Scientist: The target is a DNA/pantothenate metabolism flavoprotein C-terminal domain-containing protein from Verrucomicrobiota: MKVIVTCGPSFEPIDEVRRLTNFSTGELGALLAEQIGAAGHEVFCLKGSGATHPGPAPGPRCLVRRFDTNDDLLALLREISSAHGIGAVFHVAALCDYRVATVRDDAGNACQSPKIASRSGALTLQLEPATKVINELRPLFPRSLLVGWKYELAGTRDEALAKARGQLIEARTDLCVLNGRAAGDGFSVCGAGDAVSQWPTKTALCGELVRLLPG

The starting minibinder is: GPPEQPLTITMERDPDDPRIDIVRLFDKDGRLLATVRVRLPAPDDTSGKPSIVTIETPNNRHALVFFN

Here is the predicted structure of the unmutated complex.
């Protein structure tokens, strides 16, 4: 089947030389794309330009496309949705929650230059929500398997599971992969009806996710 | 209630070290969430490598700010 894997970080520009981003190497998404291709599926790997992990290797069954911003990723997803029958989307990318709306100097004046001057006092960045790509997946892929990710550092495991279940409802996705200190060791795969499975490593998680694909 | 989210970032040059920006994050109510000191690349650095900042709050990893 045809499968999309998003991986690596997005960024949102501050000016021509500075940007807001999340930390991610893109390793998990690259590993997953490789395993899906090895299972005989056709993969569109949408890889953040900031990813430092070198994979997946492009090939006849693995097309790699790069994106910068959340909006760039959404544009790629729309292009692929219009041209292909997609069976599954694994949304592994670490996208920015925020983008820069305005930049102001000490006097409160908006800074519009391509490269904001490095020194003249304090700068204030006003942030706004960046495009929430996961919420666009079900409209674009109405019959596809949709798998999202949640990373949680603080709070209890029950609170982290509640957030993962909240994503399933809000985004109308089928599964949420949950990890981070609050979620316990390894990866929790959360589904409908309080279903949860636990996977100790990236390799084990990817094996399970590939098993979900028909064929 | 909804999780805390940074709405404003301020950046200013450390008055004692011109290679350091002081970055502060504030929530919607103006509460300080984090202060981070970022060492800027040297002016003659041609590597193209950005300075990377990770900012974690009690609720989530929210924003990573790069300064070049």
């Amino acid at each position: 089947m045809k499968v999309i894997v998003t991986c690596g970080p997005s960024f949102e520009p501050i000016d021509e030389v500075r940007r807001l981003t999340n930390f991610s190497t893109g390793e998990l998404g690259a590993l997953l794309a490789e395993q899906i291709g090895a299972a005989g599926h056709e993969v569109f790997c949408l890889k953040g330009s900031g990813a430092t992990h070198p994979g997946p290797a492009p090939g006849p069954r693995c097309l790699v496309r790069r994106f910068d911003t959340n909006d760039d990723l959404l544009a790629l997803l729309r292009e692929i949705s219009s041209a292909h029958g997609i069976g599954a989307v694994f949304h592994v990318a670490a996208l920015c929650d925020y983008r820069v709306a305005t930049v102001r100097d000490d006097a409160g004046n908006a800074c519009q230059s391509p490269k904001i001057a490095s020194r003249s006092g304090a700068l204030t960045l006003q942030l706004e929500p960046a495009t929430k790509v996961i919420n666009e997946l079900r409209p674009l892929f109405p019959r596809s398997l949709l798998v999202g990710w949640k990373y949680e550092l603080a709070g209890t495991r029950d609170e982290a599971l509640a957030k993962a279940r909240g994503q399933l409802i809000e985004a109308r996705t089928d599964l949420c992969v949950l990890n981070g200190r609050a979620a316990g060791d390894g990866f929790s795969v959360c589904g409908a009806g309080d279903a949860v499975s636990q996977w100790p490593t990236k390799t084990a998680l990817c094996g399970e996710l590939v098993r979900l694909l028909p064929g | 209630g909804p999780p805390e989210q940074p709405l404003t970032i301020t950046m200013e040059r450390d008055p004692d070290d011109p290679r350091i920006d002081i970055v502060r994050l504030f929530d919607k109510d103006g509460r300080l969430l984090a202060t981070v000191r970022v060492r800027l690349p040297a002016p003659d650095d041609t590597s193209g490598k950005p300075s990377i900042v990770t900012i974690e709050t009690p609720n989530n990893r929210h924003a990573l700010v790069f300064f070049n």

Colleague: All structures and binding outcomes here are computed predictions, with no experiments behind them.

Scientist: What do the binder mutations Q5I and M11I do? Q5, in a loop, grazes target Y98, while M11, in strand 1, pairs backbones with target L123 and rests on L125.

Colleague: Predicted binding is essentially unchanged, so the start remains the best design so far. Both isoleucines keep those contacts, suggesting that another hydrophobic side chain can serve at position 11.

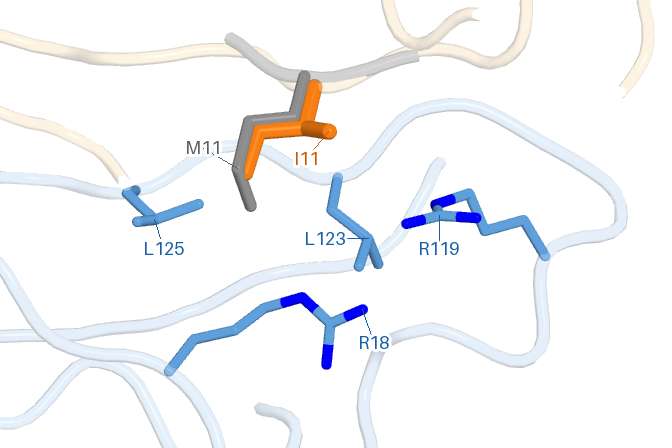
M11I near target R18, R119, L123 and L125, with the old side chain gray, the new one orange and target residues blue. In every panel, a dashed line is a polar contact in that particular model; a bond that most other predictions lack is treated as absent in the text.

Scientist: What about E56N with L64P? E56, in strand 4, touches target L153. L64, in strand 5, pairs backbones with target T21 and lies against N22 and F23.

Colleague: The pair is predicted to weaken binding and is dropped. No reliable bound arrangement emerges. Proline lacks a backbone NH and may disrupt strand pairing, though E56N could also contribute.

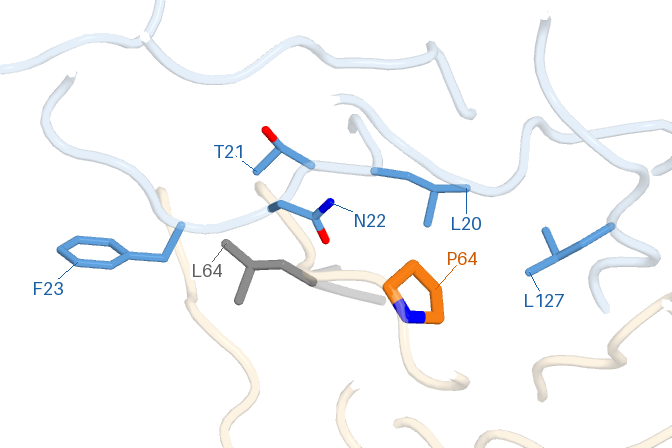
L64P near target L20, T21, N22 and F23.

Scientist: And I9R? I9, in strand 1, pairs backbones with target L125 and nestles against L125 and L127.

Colleague: Predicted binding is reduced, so I9 stays. The binder's placement becomes uncertain, plausibly because a charged side chain suits those leucines poorly.

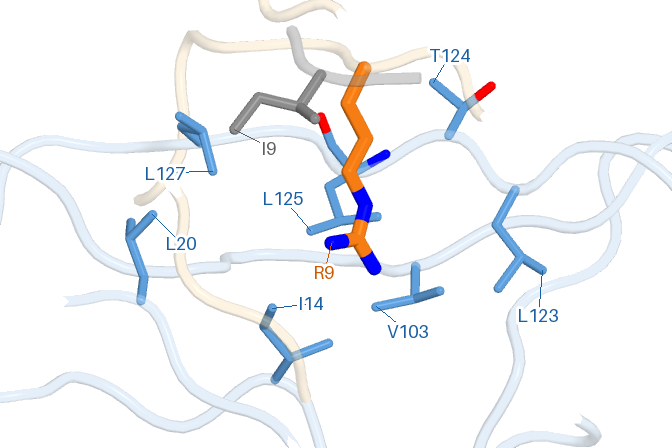
I9R, overlaid on the earlier design's pose, near target L20, L125 and L127.

Scientist: How does L64W fare, where leucine meets target T21, N22 and F23?

Colleague: Predicted binding is about the same, and L64 stays. Tryptophan keeps those contacts and adds a hydrogen bond to the T21 backbone, while binder E4 reaches target Y98. The bulk seems tolerated without benefit.

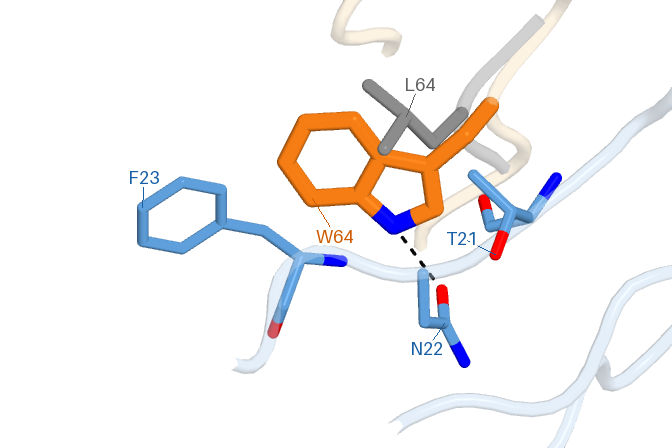
L64W beside target T21, N22 and F23.

Scientist: The next step is R13P, in strand 1, where arginine leans on target R119.

Colleague: It is predicted to strengthen binding, giving a new best design so far. Proline still touches R119. Removing a positive charge beside another may help, as may a stiffer backbone.

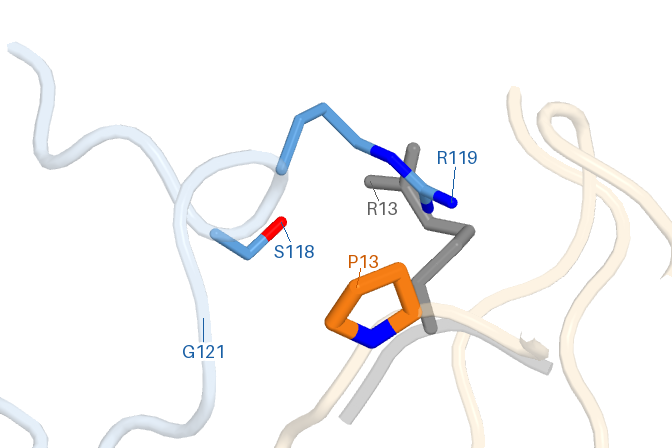
R13P near target S118, R119 and G121.

Scientist: What does F67W do? This loop residue makes a backbone hydrogen bond with target V17 and sits against V17 and R19.

Colleague: It is predicted to boost binding greatly and is carried forward with R13P. Tryptophan keeps the same partners, perhaps covering them more fully. Elsewhere, binder G1 bonds to target E170 and binder E4 approaches the like-charged target D97, while contacts with target Y98, T124 and R181 are lost. These mixed shifts don't readily explain the size of the gain.

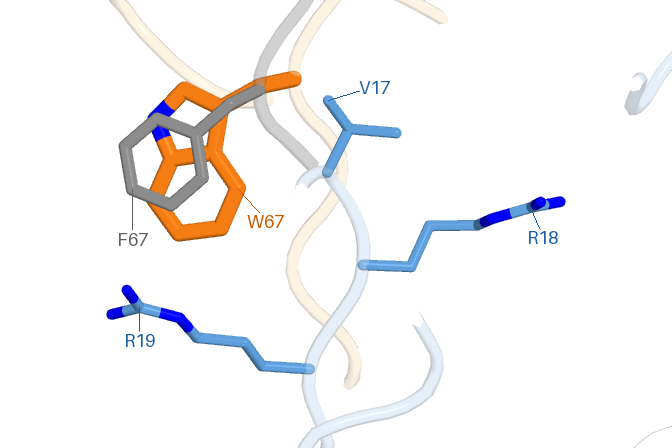
F67W beside target V17, R18 and R19.

Scientist: What about I9Q, replacing the isoleucine against target L125 and L127?

Colleague: Predicted binding is sharply reduced, so I9 stays. The binder has no dependable pose. Glutamine is neutral, which suggests that polarity alone is unwelcome on this patch.

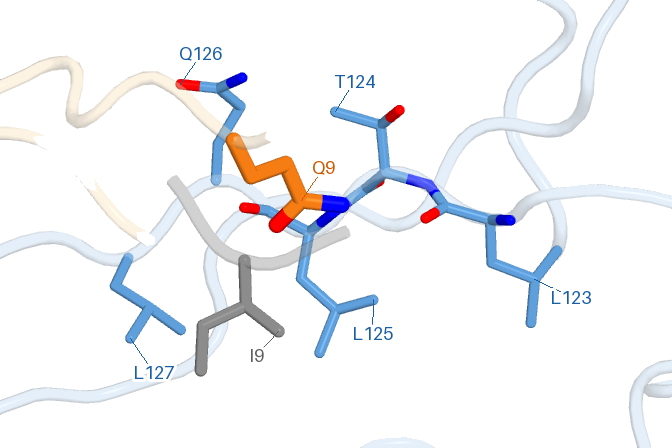
I9Q, overlaid on the earlier design's pose, near target L123, L125 and L127.

Scientist: And N60H with A63K, both in strand 5? N60 hydrogen-bonds to target D97. A63 touches target F23 and now holds the backbone pairing with T21.

Colleague: Together they are predicted to diminish binding greatly, and neither is kept. The old contacts survive, with added packing of H60 on target D97 and K63 on target T21. The contacts don't explain the loss, and neither mutation can be singled out.

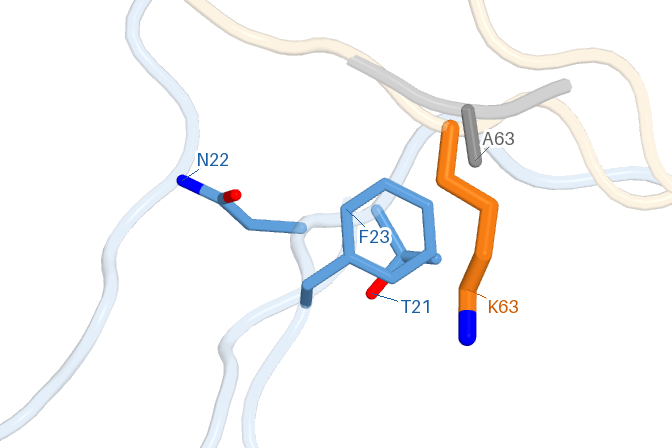
A63K beside target T21, N22 and F23.

Scientist: What happens with L64Q? In the best design so far, L64 rests against target L20.

Colleague: Predicted binding is much reduced, and leucine stays. No convincing complex forms in the model, probably because a polar amide replaces a hydrophobic contact.

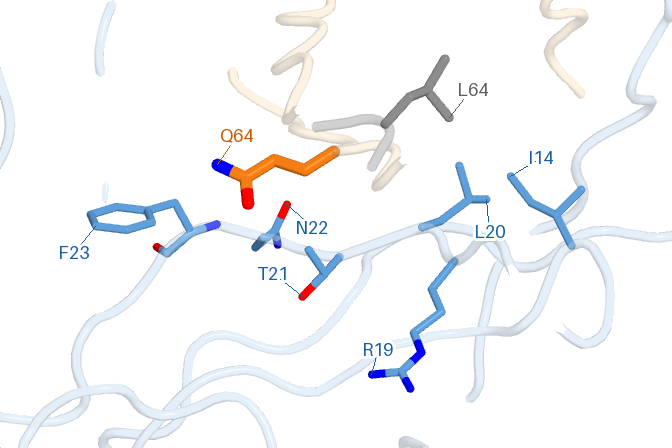
L64Q near target I14, L20 and T21.

Scientist: How about P6I, in the loop where proline just brushes target L127?

Colleague: It is predicted to weaken binding substantially and is set aside. Isoleucine contacts target Y98 and L127, and its backbone bonds to Y98. However, binder G1 leaves target E170, and binder E4 leaves D97. Proline may hold this loop in a useful shape.

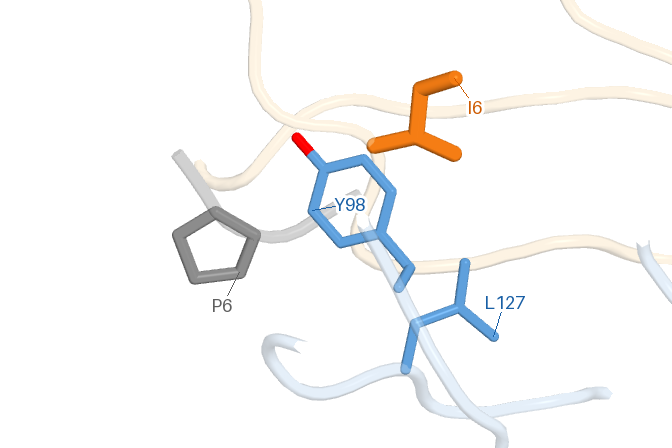
P6I near target Y98 and L127, with the old binder overlaid on the new pose.

Scientist: And its neighbor, Q5K? The glutamine makes only glancing contact with target Y98.

Colleague: Predicted binding is greatly reduced, so Q5 stays. Lysine hardly reaches Y98 either, but binder E4 loses its salt bridge with target K132, and binder R61 leaves target L153. The added charge may act indirectly by shifting the loop.

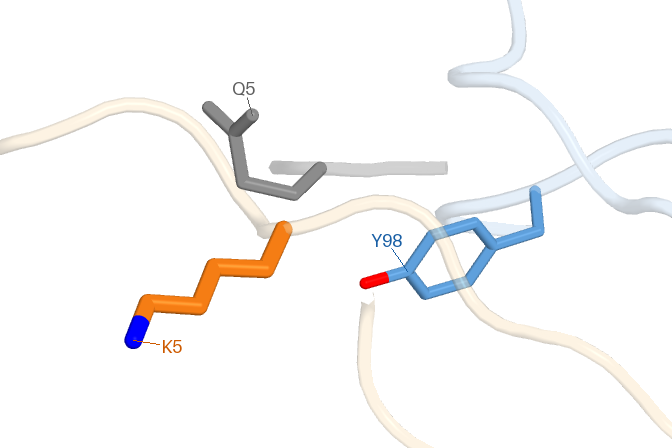
Q5K beside target Y98.

Scientist: What about Q5E with I9M? Q5 skims target Y98, and I9 sits on target L125 and L127.

Colleague: This step is predicted to diminish binding sharply and is not kept. The E5 backbone bonds to Y98, and M9 retains its partners while adding target L20. Among other shifts, binder E4 loses target D97 and K132. A disturbed loop or methionine's flexibility could be responsible, but the two can't be separated.

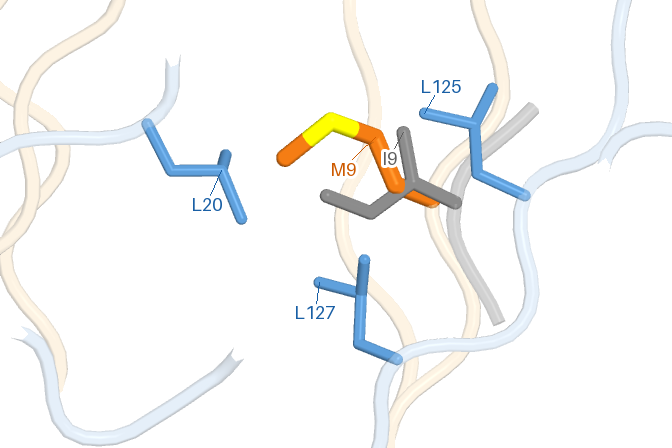
I9M near target L20, L125 and L127.

Scientist: What does P6F do, in place of proline's faint contact with target L127?

Colleague: Predicted binding is much reduced, and P6 stays. Phenylalanine lies across target L127, E128 and P129, yet binder G1 and E4 lose the same contacts as with P6I. Both results suggest that loop shape matters more here than added packing.

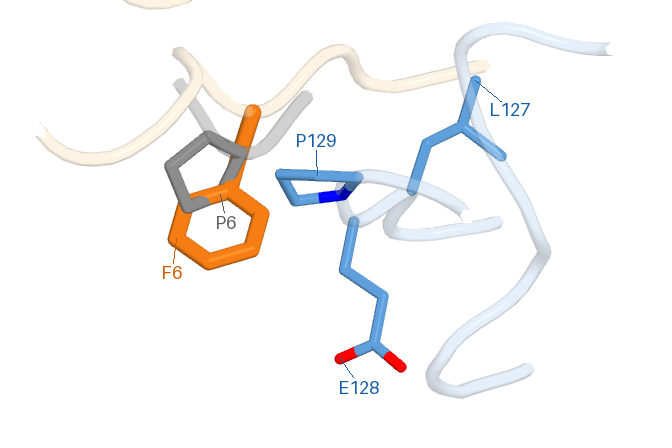
P6F beside target L127, E128 and P129.

Scientist: And I9E, at the position facing target L125 and L127?

Colleague: It is predicted to weaken binding severely and is dropped. As with arginine and glutamine, the binder can't be placed reliably. Burying a carboxylate among leucines is probably too costly.

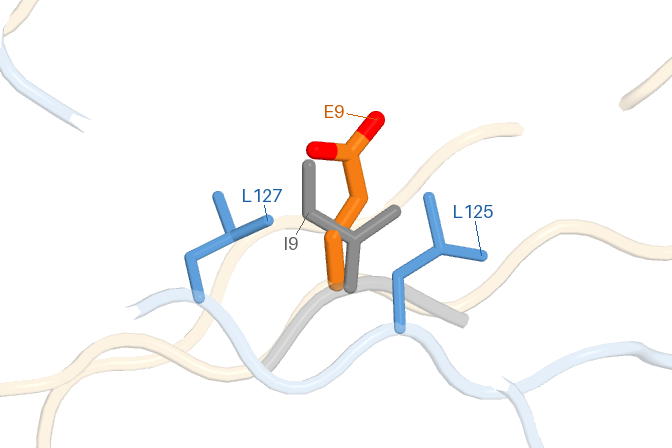
I9E beside target L125 and L127.

Scientist: What about E4L with N60F? Loop residue E4 touches target Y98, P129 and the like-charged D97, and forms a salt bridge with K132. N60 hydrogen-bonds to target D97.

Colleague: Predicted binding is improved, and both join the best design so far. L4 keeps the packing but gives up the salt bridge, while F60 trades its hydrogen bond for contact with target L20, Y98 and L127. The binder's Q5 backbone also bonds to Y98, though a few other contacts lapse. Less charge repulsion, more hydrophobic burial or both could explain the gain.

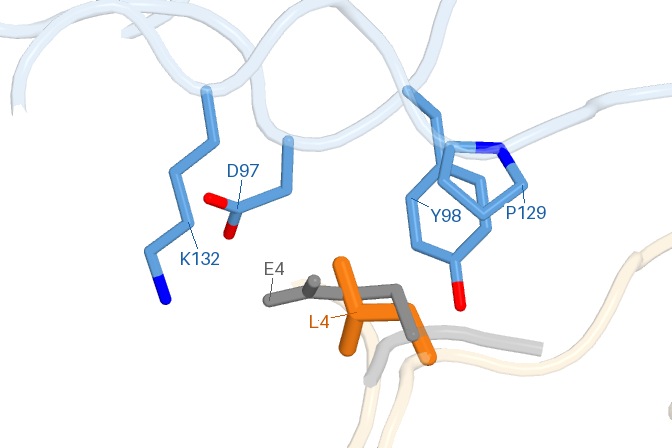
E4L near target D97, Y98, P129 and K132.

Scientist: And L7F, in strand 1? Leucine lies against target Y98 and L127 and pairs backbones with L127.

Colleague: It is predicted to diminish binding, so L7 stays. Phenylalanine keeps those contacts, but binder T54 and A63 lose target F23, despite gains elsewhere at target T124 and Y98. The larger ring may nudge the binder out of position.

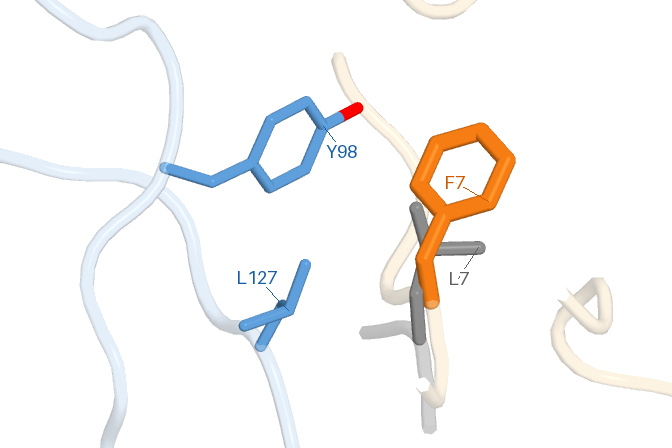
L7F beside target Y98 and L127.

Scientist: Which design is best overall?

Colleague: The one carrying E4L, R13P, N60F and F67W. Its predicted binding is greatly improved over the start, and its interface is modelled with confidence: GPPLQPLTITMEPDPDDPRIDIVRLFDKDGRLLATVRVRLPAPDDTSGKPSIVTIETPNFRHALVFWN

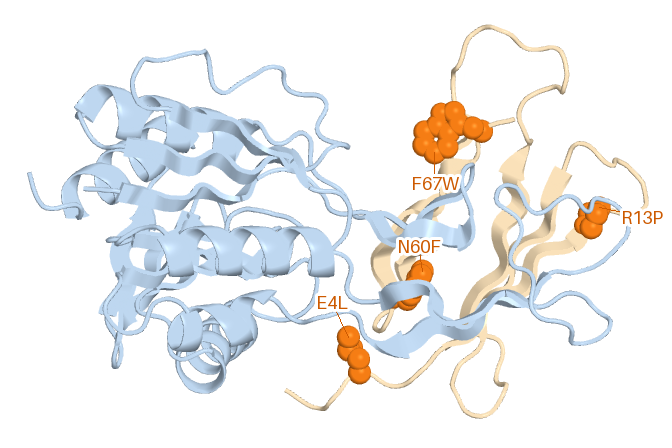
The final complex, with the target pale blue, the binder pale orange and side chains that differ from the start as orange spheres.

Scientist: So what does this target want from a binder?

Colleague: The predictions favor backbone pairing along two target segments. Binder L7, I9 and M11 pair with target L127, L125 and L123, while binder A63, V65 and W67 pair with target T21, R19 and V17.

On the binder, they favor hydrophobic side chains of suitable size: leucine at 7 and 64, isoleucine at 9, tryptophan at 67, and leucine at 4 together with phenylalanine at 60. Proline is preferred at 6 and 13.

They disfavor polar or charged residues at 9, glutamine at 64, lysine at 5, and larger side chains at 6 or 7. Extra contacts alone are a poor guide, since several variants gain them while predicted binding falls.